Tuning a minibinder against a RES domain-containing protein

The target was a RES domain-containing protein from Acidobacteriota, possibly a single domain of it: MRIHLRGTNALWFGPGGGQPIHRFDDPDGGFRVCYLGTGVEVCFAETFLRNPPVRILALDDLAGRSLATVEVRRELRLVPMLGASLARLGVTAEMASGSDYDAAQMWSRAVWEHGDEVDGIFYRSRHDDSTLCVAVYDRAKDGLAIIGDECLTDEPVRLARILRRYGVGLTN

The starting design was a 65-residue minibinder: MIIRLRAKKVDGKWRLYLEIENPEDGVKFKMPIVLDYFDDIKEVVEDMKEELEDITGDEVEVTIE

This is the structural model for those sequences.
Amino acid sequence: MRIHLRGTNALWFGPGGGQPIHRFDDPDGGFRVCYLGTGVEVCFAETFLRNPPVRILALDDLAGRSLATVEVRRELRLVPMLGASLARLGVTAEMASGSDYDAAQMWSRAVWEHGDEVDGIFYRSRHDDSTLCVAVYDRAKDGLAIIGDECLTDEPVRLARILRRYGVGLTN
Amino acid sequence: MIIRLRAKKVDGKWRLYLEIENPEDGVKFKMPIVLDYFDDIKEVVEDMKEELEDITGDEVEVTIE
């Protein structure tokens, strides 16, 4: 799933033009990355609970975004960026710690170059460490399809659960 | 959340498959982890199971084929 600006393509693989923006982007802008959550909670956290995290959310900010459901139409070959798996892959803590984006972006490029069949990275969200994300390389974009797109206000019980989970208020 | 972890021997090598479903959200994907495991796929699977259970708080179903 992914939260995106209303009227934009939910399967967005970053801007053209060579400057990395996100944690696992190519440092030289060669390959592009689409970032997905495994559920609505992590999509909310990744969108609104950045640094600094939002504590009060305007209804207009919520209405200006959509939640896309993305179908995975083929097996994705993902490298797990999870504790014990990092050690087995021989990845150093500096490459994986991600205290700055340079190390994470260089590691992502190494994963991209590791094999022609690697489709992305499976990782824990930094904004909710109990939730999981996927970074999908643009070489795998044909394995993804949008199958639904909705506003978070369309499901008020689910929205209330998410807001309670993160202690976020709504305002007009 | 429903999490399934399946180890399967393919072409003489172990592959680790992950399937996640969020029935409320309709999220489903497969993640074949392509690792050349040496002799102890059970240790790898158990470590991954424990880590995923620690992260998510959900029970992970494990199958070794």

At the outset, the binder's third strand lay along target residues E75 to P80, and its second and third strands covered a largely nonpolar patch around target T38, V72, L78 and F122. The loop between those strands reached target M1, V40 and R161, while the binder's helix ran past target G83, R88 and L132.

All structures and outcomes here were computed predictions, and none came from the bench. Each step was compared with the baseline, the best design up to that point. Substitutions always refer to the binder.

1. We began with Y17I+E51Q. Y17, on the second strand, rested on target E75, while the helix residue E51 touched target L82 and hydrogen-bonded to the G83 backbone. The pair underperformed the starting design in silico. I17 only grazed E75, Q51 kept its bond but left L82, and binder D47 lost its salt bridge to target R88. Thinner contact at either position may have been responsible.

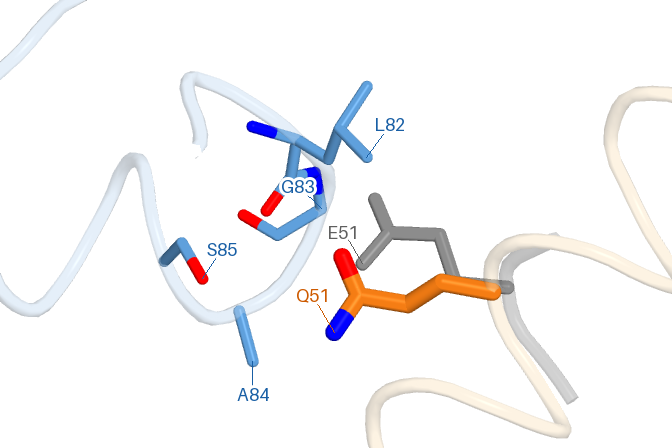
E51Q beside target L82, G83, A84 and S85, with the old side chain gray, the new one orange and target residues blue. Throughout, dashed lines are the polar contacts of just the one model drawn; the text follows the consensus of the predictions, so the two can differ.

2. Next came I33L+M48F, on the third strand and the helix, where both original residues leaned on target P80. This design underperformed in silico. F48 stayed on P80, but L33 left it and merely brushed target L78. The larger, stiffer ring may have crowded its neighbor, though the two effects were not separated.

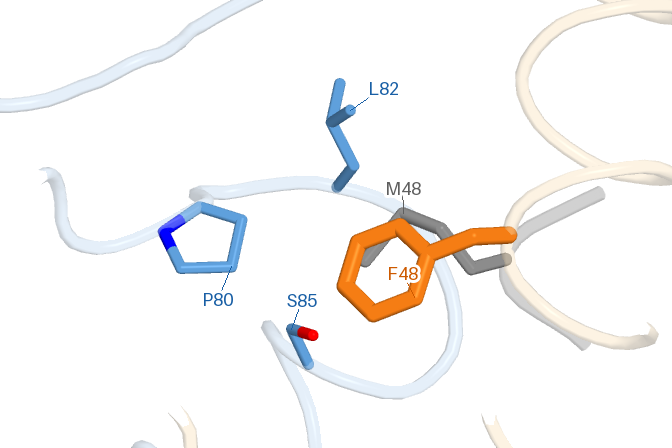
M48F with target P80, L82 and S85.

3. In D25H+K28I, the loop residue D25 had touched target M1 and V40 and hydrogen-bonded to the V40 backbone, close to the like charge of target E41. K28, on the third strand, had scarcely reached target V72. In silico, the variant underperformed. H25 made only a glancing contact with target R158, and I28 made no lasting one. Losing the loop's hydrogen bond plausibly outweighed any relief from repulsion.

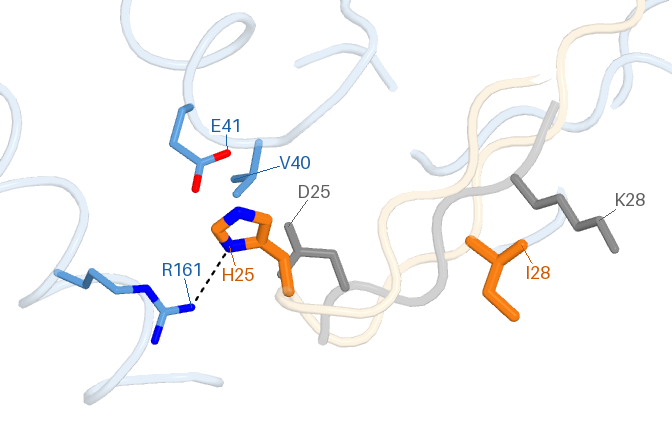
D25H+K28I near target V40, E41 and R161, with the old binder laid onto the new pose.

4. E24L+I55E changed a loop glutamate paired with target R161 and a helix isoleucine nestled against target R124, S130 and L132. It underperformed by a wide margin in silico. No reliable binding arrangement emerged, so there were no new contacts to read. Removing a salt bridge or putting charge into a packed spot could each have been costly.

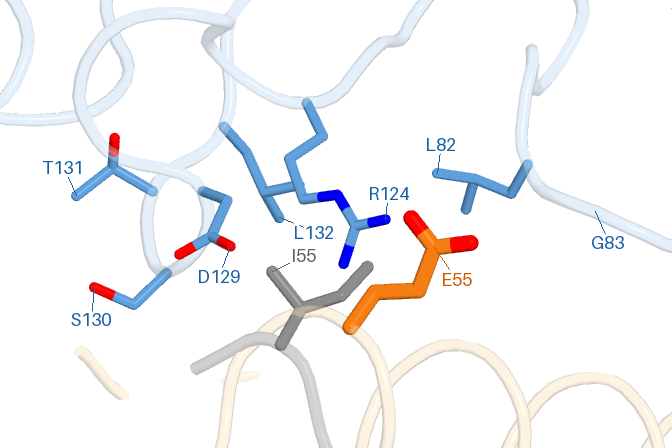
I55E with target R124, D129, S130, T131 and L132.

5. P32Q replaced a third-strand proline lying against target E75, L76 and R77. This substitution outperformed the baseline in silico and was carried forward. Q32 formed backbone hydrogen bonds with target L76 and L78, plus a hydrogen bond to R77. Binder V34 also bonded to the L78 backbone, and D25 gained a salt bridge to target R161. Proline has no backbone NH to donate, so removing it probably let the two strands pair properly.

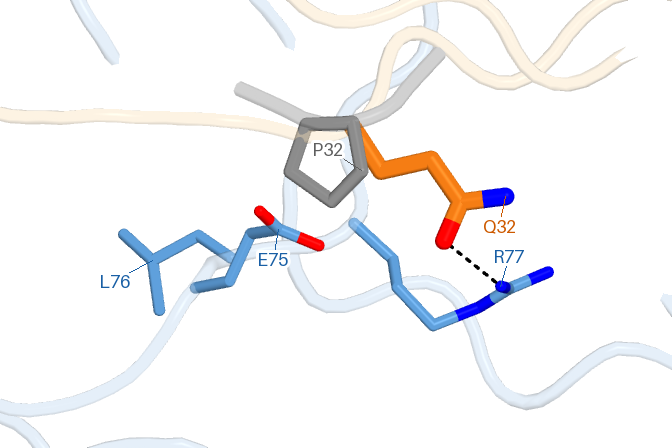
P32Q alongside target E75, L76 and R77.

6. Q32N+E51I shortened that glutamine, which still touched target E75, and replaced the helix glutamate on target L82 and G83. The result underperformed in silico. N32 retained the hydrogen bonds but no longer packed on E75, while I51 kept both neighbors. Shorter reach at 32 or lost polarity at 51 might have mattered.

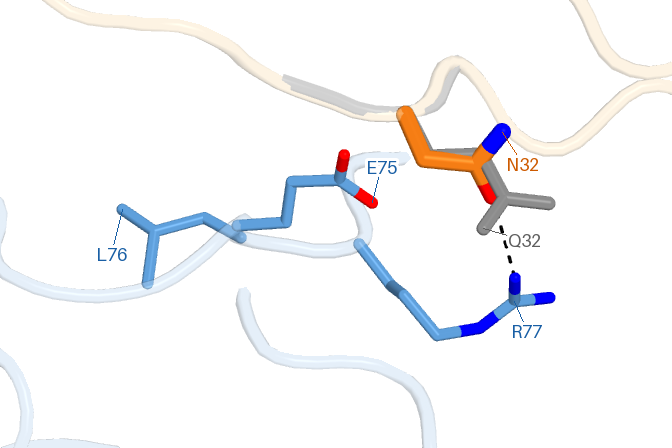
Q32N alongside target E75, L76 and R77.

7. With Y17M+D25H we returned to the tyrosine on target E75 and the aspartate bonded to target V40 and R161. The design underperformed heavily in silico. M17 still met E75, and H25 touched target M1 and V40, but both polar links were gone. That pointed toward position 25 without clearing position 17.

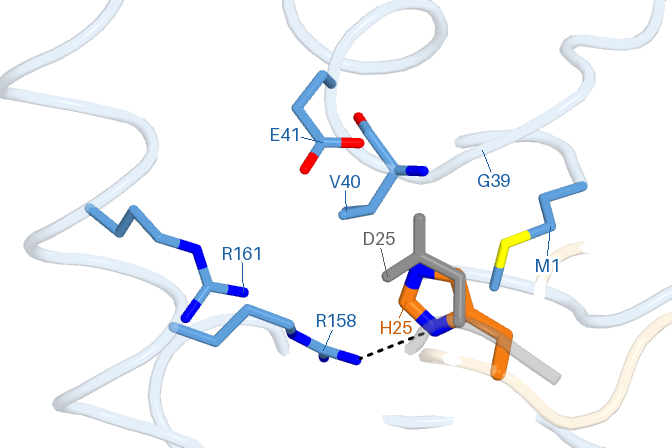
D25H among target M1, G39, V40, E41, R158 and R161.

8. V34L enlarged the loop residue just past the third strand, which touched target R77, L78 and V79 and bonded to the L78 backbone. On its own, it underperformed in silico. L34 kept all of this and added target V118, while binder L52 slipped off target L82. The contacts offered no clear explanation.

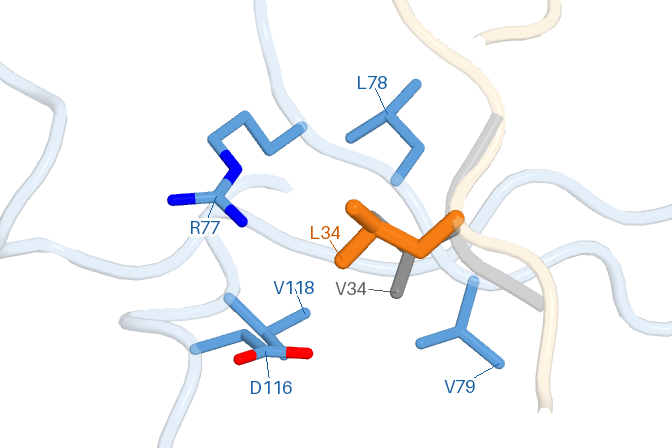
V34L with target R77, L78, V79, D116 and V118.

9. D25F put an aromatic ring in place of the loop aspartate, with its bonds to target V40 and R161. In silico, it underperformed badly. F25 lay against target M1, V40 and R158 but formed neither bond, and binder V27 lost target T38. This single change suggested that nonpolar packing could not replace a small carboxylate able to accept a backbone hydrogen bond.

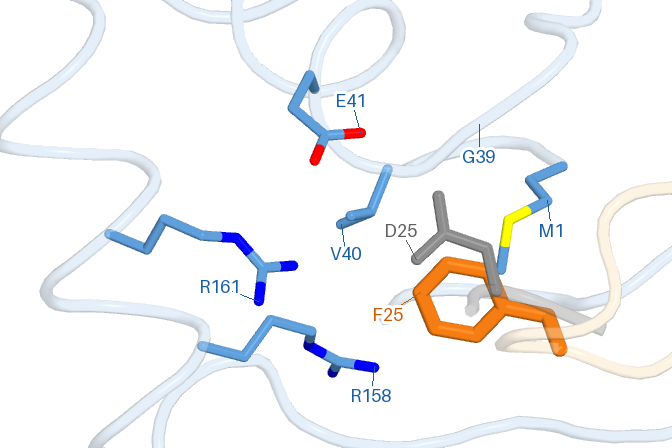
D25F among target M1, G39, V40, E41, R158 and R161.

10. D25A+D36E trimmed the same aspartate from its place at target V40 and lengthened a loop residue that hardly reached target H114. These substitutions underperformed in silico. A25 touched only target M1, and E36 remained peripheral. Because alanine adds no bulk, crowding alone seemed unlikely to explain the results at 25.

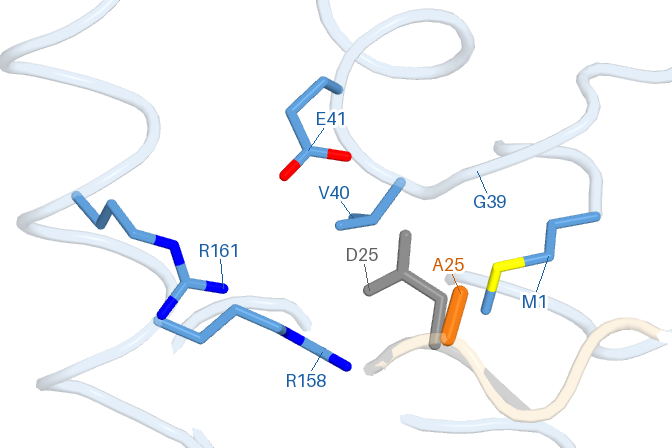
D25A among target M1, G39, V40, E41, R158 and R161.

11. D25W+M31Y altered both the aspartate at target V40 and a third-strand methionine seated on target L78 and F122. The variant underperformed the baseline in silico, and by a lot. W25 touched target M1, V40 and R158 without the polar bonds, and Y31 traded its predecessor's partners for target V72. Binder N22 also lost its hydrogen bond to the target T38 backbone. Either ring may have displaced the sheet.

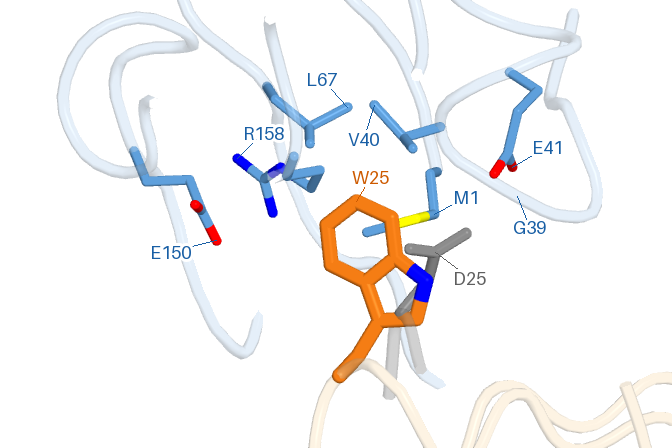
D25W with target M1, V40, E41, L67, E150 and R158.

12. D25L+D47Q removed two negative charges, one in the loop by target V40 and R161, the other on the helix opposite target R88. The design sharply underperformed in silico. L25 kept only target M1, Q47 just skimmed target A84, and binder N22 and V27 let go of target T38. Two separate polar anchors had gone, and both could have contributed.

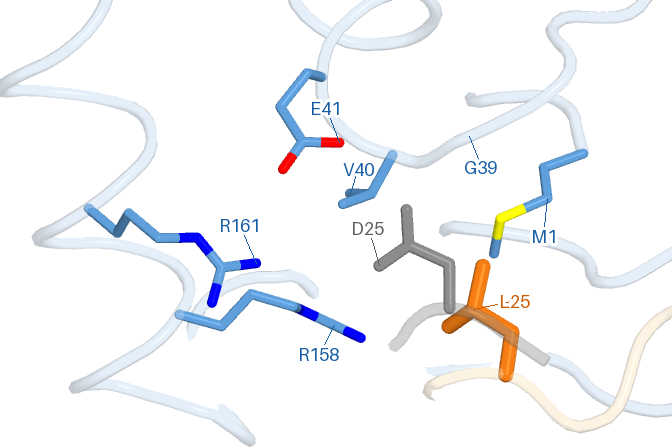
D25L among target M1, G39, V40, E41, R158 and R161.

13. V27L added a carbon to a third-strand residue resting on target M1 and T38. It underperformed in silico. L27 kept both partners, but binder N22 lost its bond to T38, D25 lost target G39, and F29 lost target V134. The space appeared better suited to compact valine, with leucine nudging its neighbors away.

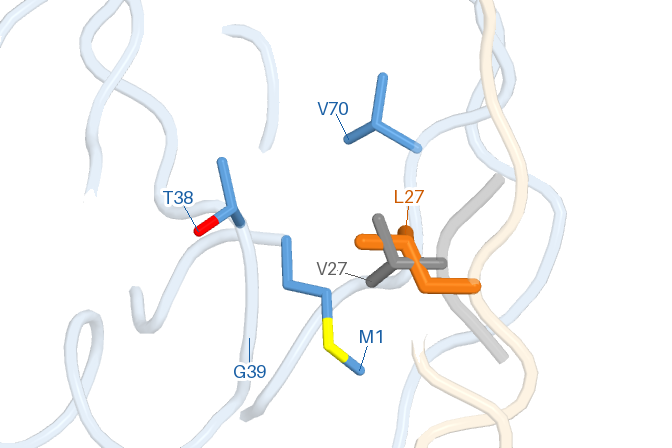
V27L with target M1, T38, G39 and V70.

14. K30P+D36N changed two lightly engaged residues, a third-strand lysine near target E75 and L76 and the loop aspartate near target H114. Together they outperformed the baseline in silico and replaced it. P30 settled on target V72 and E75 and made a backbone hydrogen bond with L76, necessarily through its carbonyl. Binder F29 gained target L36, although D25 lost its salt bridge. N36 stayed marginal, so the proline's packing seemed the likelier cause, but it was not tested alone.

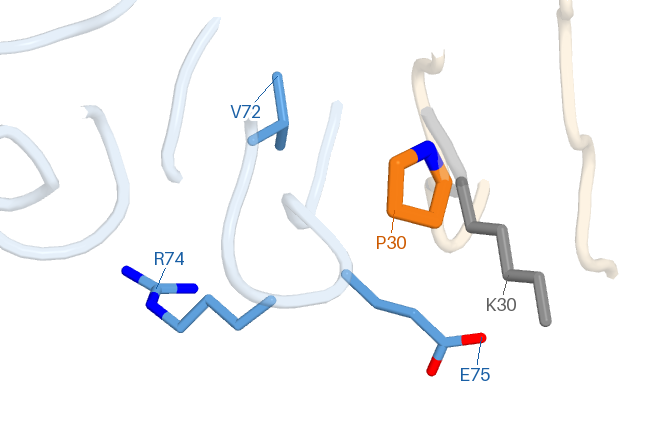
K30P beside target V72, R74 and E75.

15. G26A+L35W involved a glycine opening the third strand, faintly touching target T69, and a loop leucine on target P80. This design roughly matched the baseline in silico and was not kept. A26 remained at the fringe, and W35 found no consistent partner, suggesting that leucine's contact there was dispensable.

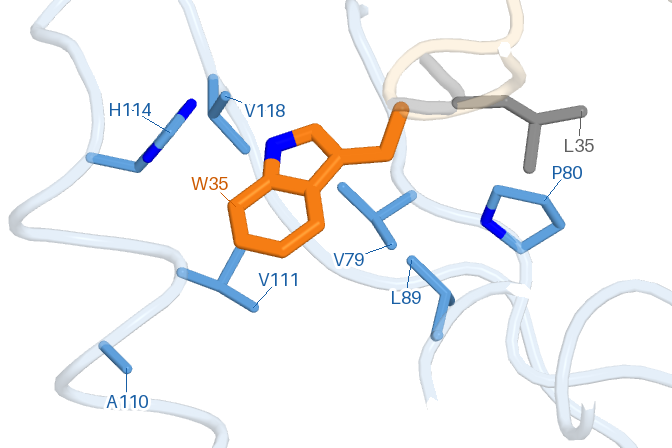
L35W with target V79, P80, L89, H114 and V118.

16. M31Q+I33M replaced the third-strand residues covering target L78 and F122, and target P80, respectively. In silico, the pair underperformed severely. Q31 touched target V72 instead, and M33 only brushed target L76 and L78. A polar amide was probably a poor match for the greasy patch, though the loss of P80 may have added to the cost.

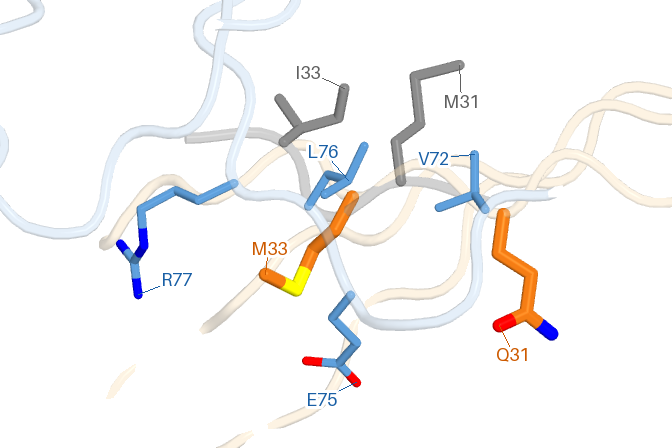
M31Q+I33M near target V72, E75, L76 and R77, with the old binder laid onto the new pose.

17. P30K+I55V restored lysine where proline sat on target V72 and E75, and shortened the helix residue against target R124, S130 and L132. The combination underperformed in silico. V55 kept its partners and added target T131. K30 retained the backbone bond to target L76 but lost the packing, and binder F29 lost target L36. This hinted that proline's value lay in its shape, although the valine could have shared the blame.

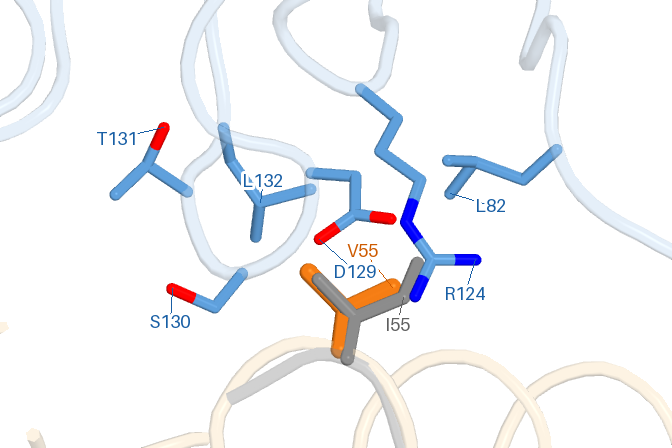
I55V with target L82, R124, S130, T131 and L132.

18. I33L+V34L changed the end of the third strand, on target P80, and the next residue, which by now touched target R77, L78, V79 and V118. The design outperformed the baseline in silico and became the new one. Both leucines kept the same partners, including the backbone bond from 34 to L78, so the contacts did not explain the gain. Each substitution had appeared in an earlier design that underperformed, so their effect may have depended on each other or on the intervening changes.

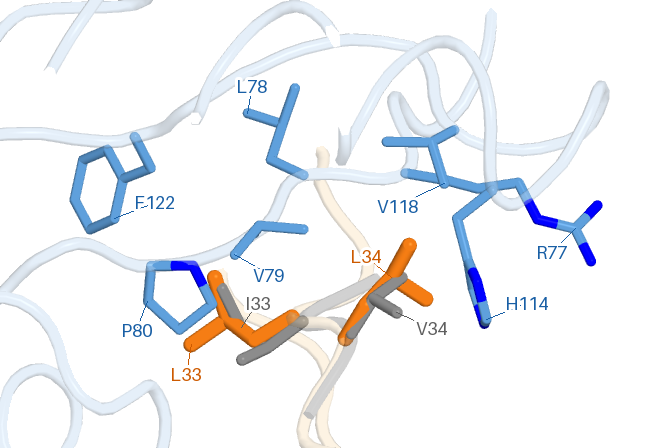
I33L+V34L with target R77, L78, V79, P80, V118 and F122.

19. M31Q+L34I revisited the methionine on target L78 and F122 and the leucine spanning target R77 to V79 and V118. It greatly underperformed in silico. Q31 held L78 but lost F122, I34 lost V79, and binder I20 came off target T38. Every replacement of M31 had given up F122, which made that contact a reasonable suspect, though none was made alone.

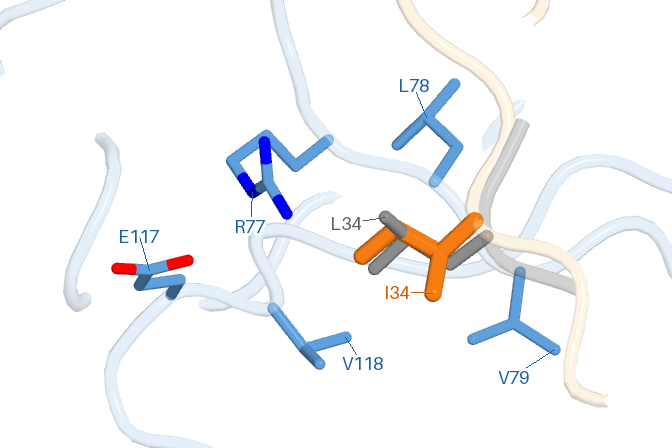
L34I with target R77, L78, V79, E117 and V118.

The best design came from step 18 and carried K30P+P32Q+I33L+V34L+D36N. It far outperformed the start in silico, with a confidently predicted interface. Its sequence was: MIIRLRAKKVDGKWRLYLEIENPEDGVKFPMQLLLNYFDDIKEVVEDMKEELEDITGDEVEVTIE

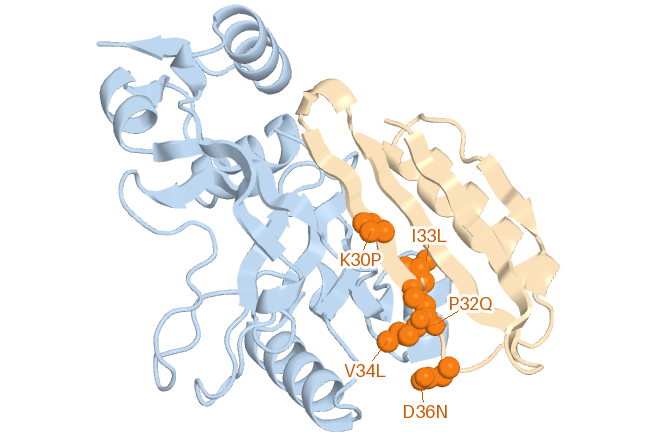
The final complex, with the target pale blue, the binder pale orange and the side chains that differ from the start shown as orange spheres.

What did this target want? The predictions favored a binder strand paired with the backbone of target L76 and L78 through positions 30, 32 and 34. That meant glutamine rather than proline at 32, where a backbone NH was useful, while proline suited 30. They also favored nonpolar cover for the adjoining surface, with compact V27 on target T38, F29 by target V72, and flexible M31 on target L78 and F122. Leucines at 33 and 34 were favored as a pair.

At the edges, the predictions favored aspartate at 25, apparently for its hydrogen bond to the target V40 backbone, since its salt bridge was absent from the best design. The case for acidic residues at 24 and 47, facing target R161 and R88, and for isoleucine at 55 rested only on paired substitutions. The changes to avoid were nonpolar or aromatic residues at 25, extra bulk at 27 and, less certainly, polar side chains at 31.